Scientist: The target is a DUF2071 domain-containing protein from Candidatus Poseidoniales: MSRFKIEQWSEICPFFISFFSTIKGEVVQDENQISFSSHPDSVDTSIQLFRDGTFGATMPLHGIESKVAEVHFQTELHCITFTGEKIQYTYRIPPQLIPHGGI

The starting design is a 92-residue minibinder: RSFEEEIEEVFEENLENYVEKKYSDFSEEKRKDVVELMRFEFENIKDNMENKEFFASFIAMFKKLLAVADSKSKESLEKILKKLEDFWKRNQ

Folding the sequences together gives this model.
């Protein structure tokens, strides 16, 4: 299962960690939030998700903050889709952060 | 030519210049990857032009392009920003 309602927080956090486990950067988890940030020497990006469904993402040209009810991890596409009442936002991992692992 | 096509054209005309200036210490291959990521960003934001939270990000994106634009590019970017602000007014 790779699609979660925000109320499934205890299932989201392990999946978030697993999703970013091969991606260049750092995952930080606290009681009420989980986040990923790229290392400073690469393309600057971050994503943060709160237990209450508040999320933020920063990308080279834009940043977004909103509230979501559903999180869909698409590991094979290297993206996460966040869906709320007013928003559908897809966070795509910069290619520079994806190791050329099988190569 | 539609308003969406005009926005996309101006974005594409200014994207590589922005990347060359902001990511000047990346290799050419890395800068190419950044260009492709920014195209993806643009498509996501473009599809959400009616959403107030996304639209502010859309305007901010073009302001970033303008901040590093050469003199020839500034006029077209300023025109697009004005059109985006007018579009925003009509859709409030």
């Amino acid at each position: 299962m790779s699609r979660f309602k925000i109320e499934q927080w205890s299932e989201i956090c392990p999946f978030f960690i697993s999703f970013f486990s091969t991606i260049k950067g750092e995952v930080v988890q606290d009681e009420n939030q989980i986040s990923f940030s790229s290392h400073p020497d690469s393309v600057d990006t971050s994503i943060q998700l709160f237990r209450d469904g508040t999320f933020g993402a920063t990308m080279p040209l834009h940043g977004i903050e909103s509230k979501v009810a559903e999180v869909h991890f698409q590991t094979e596409l290297h993206c996460i889709t966040f869906t709320g009442e007013k928003i559908q936002y897809t966070y795509r991992i910069p290619p520079q952060l994806i190791p050329h692992g099988g190569i | 030519r539609s308003f969406e096509e005009e926005i996309e054209e101006v974005f594409e005309e200014n994207l590589e210049n922005y990347v060359e200036k902001k990511y000047s210490d990346f290799s050419e291959e890395k800068r190419k990857d950044v260009v492709e990521l920014m195209r993806f960003e643009f498509e996501n934001i473009k599809d959400n032009m009616e959403n107030k939270e996304f639209f502010a990000s859309f305007i901010a994106m073009f302001k970033k392009l303008l901040a590093v634009a050469d003199s020839k590019s500034k006029e077209s970017l300023e025109k697009i920003l004005k059109k985006l602000e007018d579009f925003w007014k009509r859709n409030q």

Where do they meet?

Colleague: The binder's second and third helices lie against target strands and loops spanning M59 to S66 and K86 to P94. Binder F11, Y18, M38, M61 and K64 surround target L61, while binder E41 hydrogen-bonds to the backbone there. All structures and outcomes here are predictions, with no experimental measurements behind them.

Scientist: The first round is F26L, in a binder loop where the phenylalanine rests on target V43. Is the variant predicted to bind more tightly than the start?

Colleague: No, it is predicted to bind just as tightly. Leucine makes no lasting target contact, suggesting that the ring contributes little. The start remains the baseline.

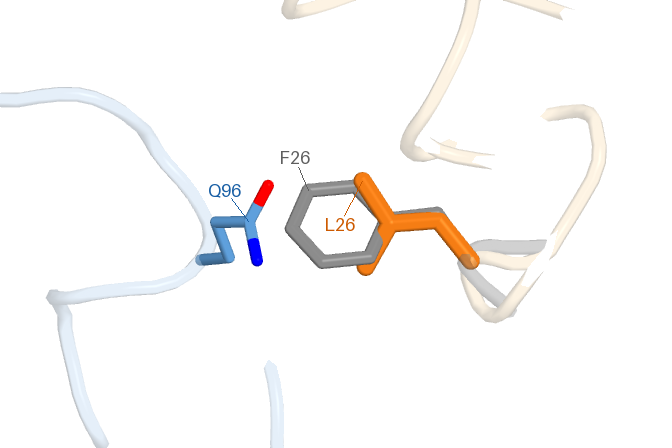
F26L near target Q96, with the old binder laid onto the new pose, the old side chain gray, the new one orange and target residues blue. Throughout, dashed lines are the polar contacts of just the one model drawn; the text counts only contacts that most of the models share.

Scientist: What is your verdict on Y18N/F26K/E41D? Y18 touches target L61, F26 target V43, and E41 target M59 through H62.

Colleague: A predicted hindrance. No reliable bound arrangement emerges. Aspartate may be too short for glutamate's hydrogen bonds, but the edits' effects cannot be separated.

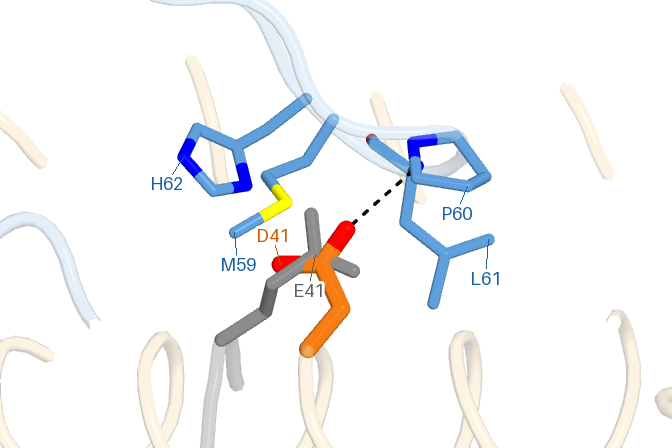
E41D with target M59, P60, L61 and H62.

Scientist: L37, in the second helix, lies against target M59, P60 and P94. Does L37Y make a better binder in the predictions?

Colleague: No, it is modelled as no different. Tyrosine keeps those contacts and hydrogen-bonds to the target R92 backbone, perhaps only repaying the cost of taking its hydroxyl out of water. Leucine stays.

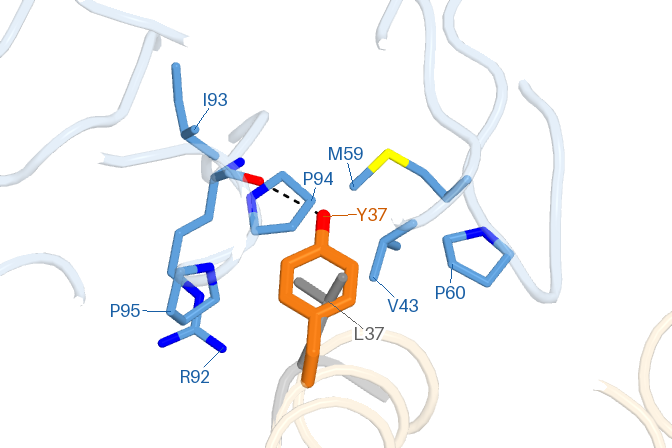
L37Y with target M59, P60, R92 and P94.

Scientist: E41 hydrogen-bonds to the backbone of target L61 and H62, and to that histidine's side chain. Is E41K expected to tighten binding?

Colleague: No, predicted binding is far weaker, and the binder has no dependable placement. Lysine reverses the charge and cannot accept hydrogen bonds, so it probably dismantles that network.

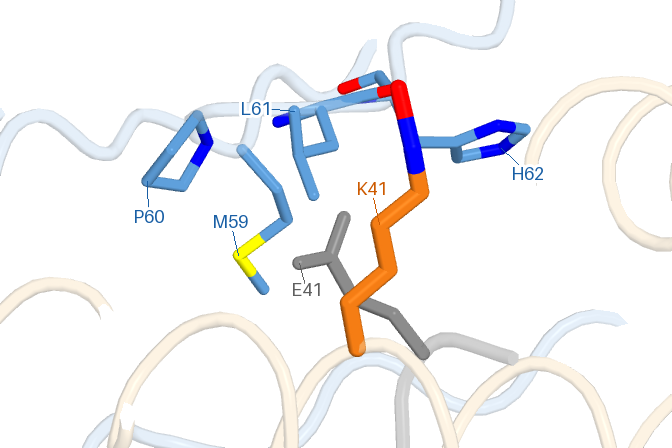
E41K with target M59 through H62.

Scientist: V34, also in the second helix, only grazes target V43 and Q96. Is V34L a help, a hindrance or neither?

Colleague: A large help in the predictions, and it enters the baseline. Leucine just brushes target P60 and Q96. Binder N44 gains contact with target Y89, while binder M38 loses target P60. The larger side chain may seat the helix better, but these contacts do not explain so large a gain.

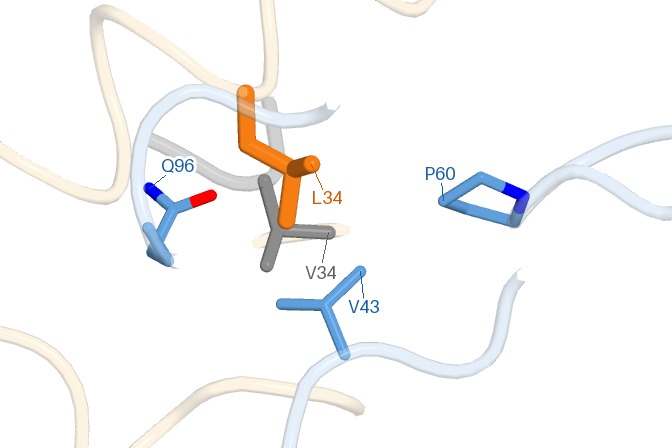
V34L with target V43, P60 and Q96.

Scientist: Further along, N44 touches target Y89 and hydrogen-bonds to the target T90 backbone. Does N44Q improve the binder?

Colleague: Yes, it is predicted to, and the baseline now carries V34L/N44Q. Glutamine keeps both interactions and also packs against target T90. Its extra methylene probably adds contact while preserving the amide's bond to the strand.

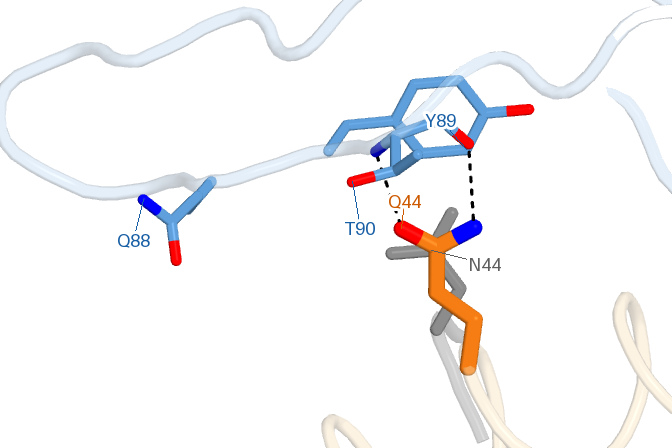
N44Q with target Q88, Y89 and T90.

Scientist: F54, in the third helix, nestles among target I64, I87 and Y89. Is the F54V variant expected to bind more tightly?

Colleague: No, far less tightly, by prediction. Valine reaches only target Y89, the binder shifts, and its Q44 loses the bond to target T90. This hydrophobic patch seems to need a larger side chain.

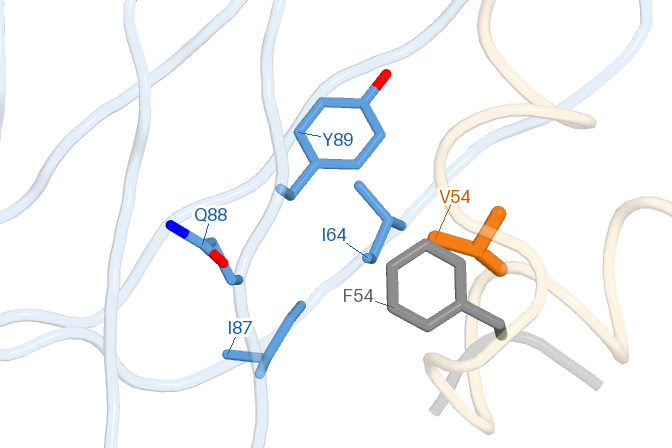
F54V with target I64, I87 and Y89.

Scientist: How do you judge F11T/Y18T/E41S? Both first-helix rings touch target L61, and E41 bonds to target L61 and H62.

Colleague: A large predicted hindrance. Neither threonine holds a target contact, serine keeps only packing against target L61, and the binder shifts. Losing both hydrophobic cover and hydrogen bonds probably matters, though each edit's share is unknown.

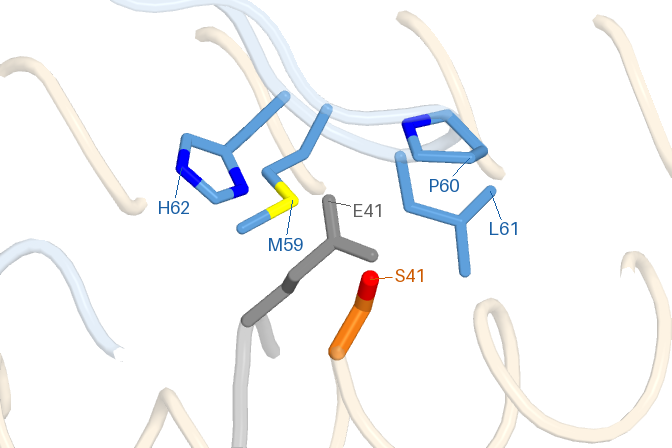
E41S with target M59 through H62.

Scientist: Is L37F/I45L/A60Q predicted to make a better binder? L37 touches target M59, P60 and P94, I45 meets target H62, and third-helix A60 has no stable contact.

Colleague: Yes, it is, and all three join the baseline. Phenylalanine keeps leucine's partners and adds target R92, I93 and P95. L45 still meets target H62, while Q60 touches that histidine and bonds to the target G63 backbone. The ring's broader coverage is a plausible cause, but this round does not isolate it.

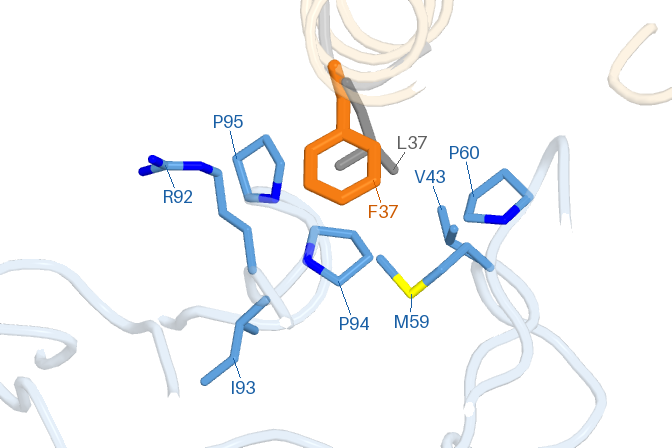
L37F with target M59, P60 and R92 through P95.

Scientist: Binder loop residue N51 hydrogen-bonds to the target K86 backbone. Does N51I give tighter modelled binding?

Colleague: No, computed binding is about the same, so asparagine stays. Isoleucine merely skims target K86, while binder E53 gains a bond to target S66. The loop's bond appears dispensable or compensated.

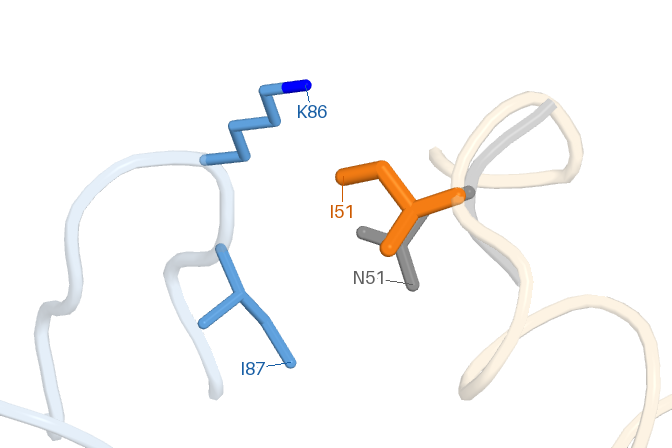
N51I with target K86 and I87.

Scientist: K74, in the fourth helix, has no persistent target contact. Does K74R help or hinder?

Colleague: Neither, according to the prediction. Arginine finds no steady partner either, as expected for a similar residue away from the interface, and is not kept.

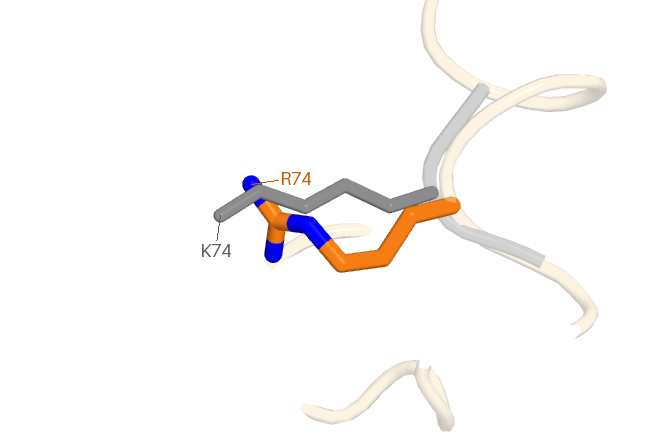
K74R, with no target residue close enough to be drawn.

Scientist: Is Y18F/D47S/F54G an improvement? Y18 touches target L61, second-helix D47 has no regular partner, and F54 fills the target I64, I87 and Y89 patch.

Colleague: No, it gives a worse predicted binder. F18 retains target L61 and S47 remains unengaged, but glycine scarcely reaches target I64. Binder L34, F37 and E41 also lose target P60. Emptying the patch is the likeliest cause, given F54V, and glycine may loosen the helix too.

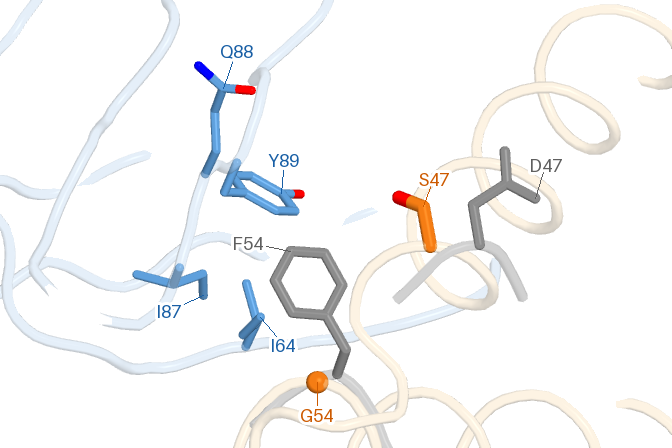
F54G and D47S with target I64, I87 and Y89.

Scientist: F37 covers target M59, P60 and R92 through P95, Q44 bonds to target T90, and F54 occupies its hydrophobic patch. Is F37Y/Q44E/F54Y computed to bind more tightly?

Colleague: No, it is predicted to bind far less tightly. Y37 bonds to the target R92 backbone but loses target I93, and Y54 bonds to the target Q88 backbone. E44 trades target Y89 and T90 for a salt bridge with target R92. The new polar interactions may not repay the lost packing and hydration, though no single edit can be blamed.

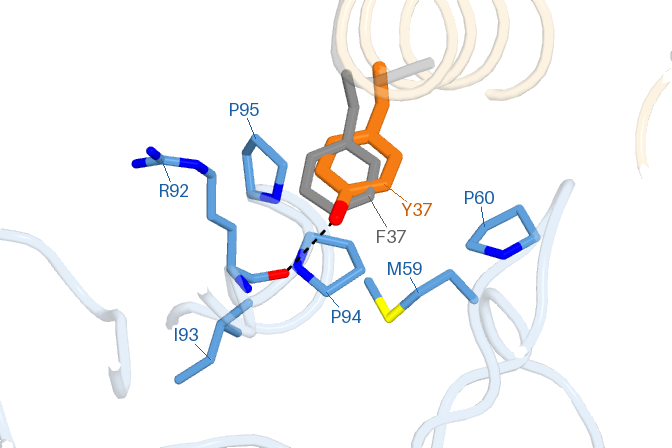
F37Y with target M59, P60 and R92 through P95.

Scientist: D33, in the second helix, lightly brushes target P95 and Q96. Your verdict on D33I?

Colleague: Neither help nor hindrance, as modelled. Isoleucine settles against target P95, but binder S57 loses target H62. Extra packing at this edge seems worth little, and the baseline stands.

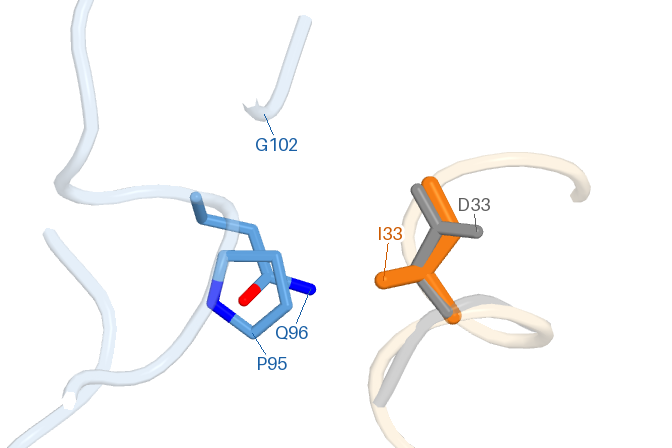
D33I with target P95, Q96 and G102.

Scientist: M38, in the same helix, sits against target P60 and L61. Is M38F expected to make a better binder?

Colleague: No, the prediction is no different, so methionine stays. The ring keeps both partners, but binder L34, F37 and E41 lose target P60. Its bulk may simply displace their packing.

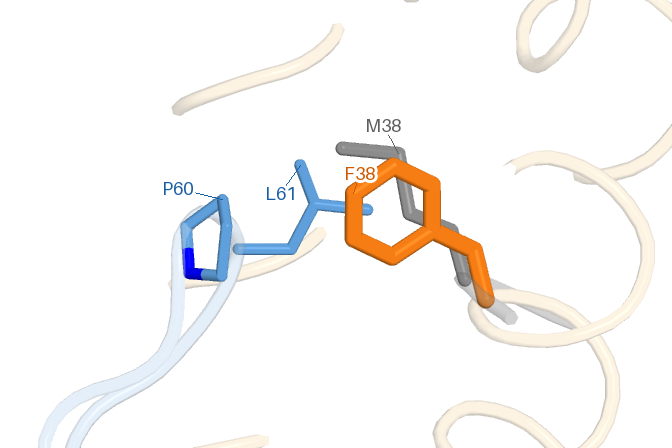
M38F with target P60 and L61.

Scientist: F26 still rests on target V43. Is F26H predicted to tighten binding?

Colleague: No, expected binding is about equal, and the baseline is unchanged. Histidine hardly reaches target V43, which, as with leucine, suggests a minor contact.

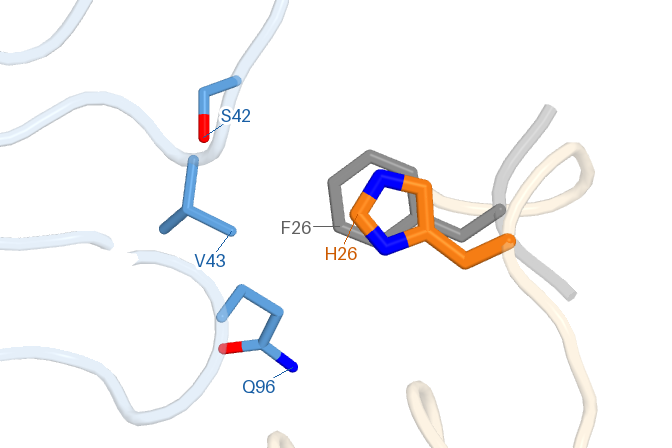
F26H with target S42, V43 and Q96.

Scientist: Binder Q60 touches target H62 and bonds to the target G63 backbone. Is Q60E a help or a hindrance?

Colleague: Neither, really, in the predictions. Glutamate sustains neither interaction, so they probably add little. Glutamine stays.

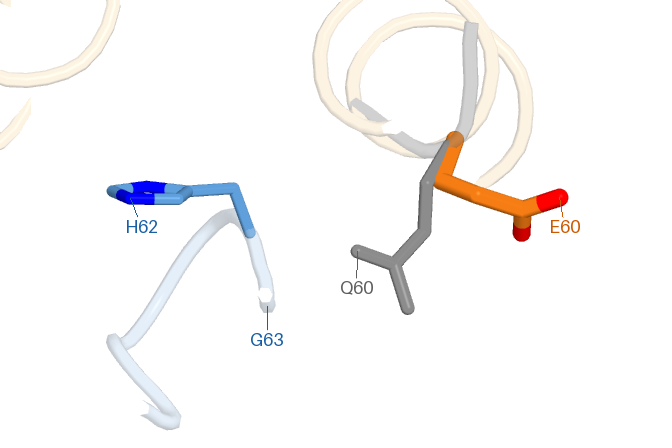
Q60E with target H62 and G63.

Scientist: Does reverting that glutamine beside target H62 and G63, with Q60A, improve the binder?

Colleague: No, it is computed to be about the same, and is not carried forward. Alanine has no lasting contact, and binder S57 loses target H62. This suggests that the earlier triple edit owes its gain to L37F, I45L or both.

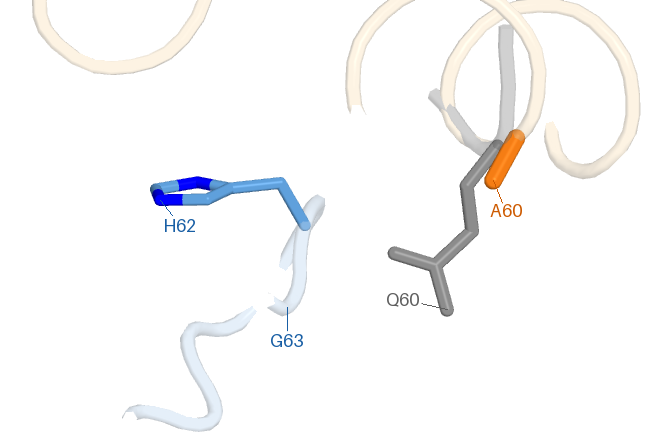
Q60A with target H62 and G63.

Scientist: Is Y23H/M38Y/K64F expected to bind more tightly? Loop residue Y23 grazes target D44 and P60, M38 touches target P60 and L61, and third-helix K64 meets target L61.

Colleague: No, less tightly, by prediction. H23 brushes target V43, while Y38 and F64 keep their predecessors' partners. Binder Y18 gains a bond to the target P60 backbone, but binder L34 and F37 lose that proline, and binder F11 loses target L61. The two added rings may crowd this loop, though the edits are not separated.

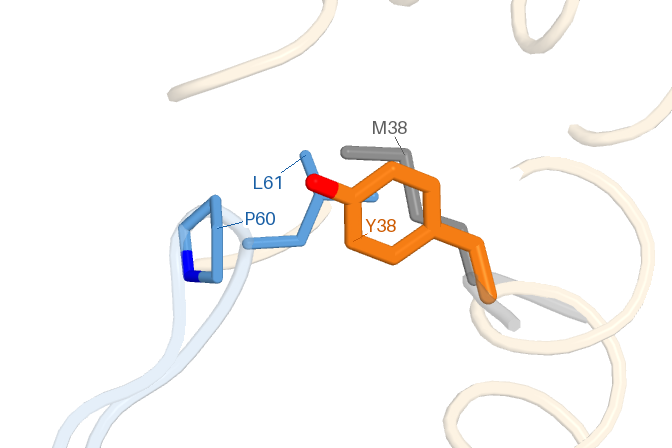
M38Y with target P60 and L61.

Scientist: Which design comes out best overall?

Colleague: The one carrying V34L/L37F/N44Q/I45L/A60Q, predicted to bind far better than the start, with a confidently modelled interface: RSFEEEIEEVFEENLENYVEKKYSDFSEEKRKDLVEFMRFEFEQLKDNMENKEFFASFIQMFKKLLAVADSKSKESLEKILKKLEDFWKRNQ

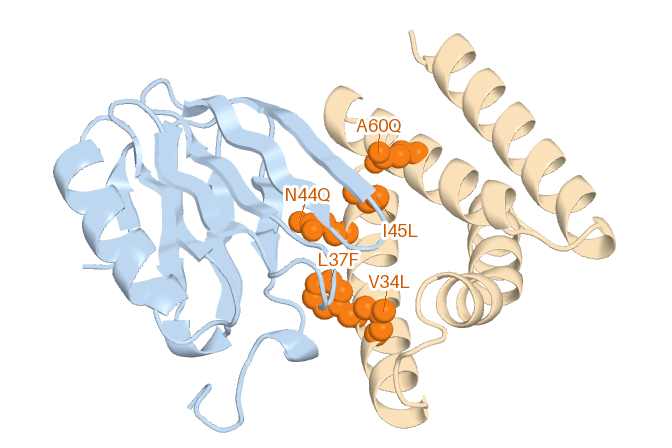
The whole final complex, with the target pale blue, the binder pale orange and side chains that differ from the start as orange spheres.

Scientist: What does this target want from a binder?

Colleague: The predictions favor hydrophobic packing around well-placed hydrogen bonds to the target's backbone. On the binder, that means glutamate at 41 for target L61 and H62, glutamine at 44 for target Y89 and T90, and phenylalanine at 54 for target I64, I87 and Y89. They also favor leucine at 34 near target P60 and, taken together, phenylalanine at 37 and leucine at 45. Binder F11 and Y18 seem worth keeping around target L61, although they change only in combinations.

Binder positions 26, 33, 51, 60 and 74 tolerate the single edits tried, as does 38. The predictions argue against lysine at 41 and small residues at 54 and, less certainly, against crowding target L61 or trading close packing for extra hydroxyls and charges.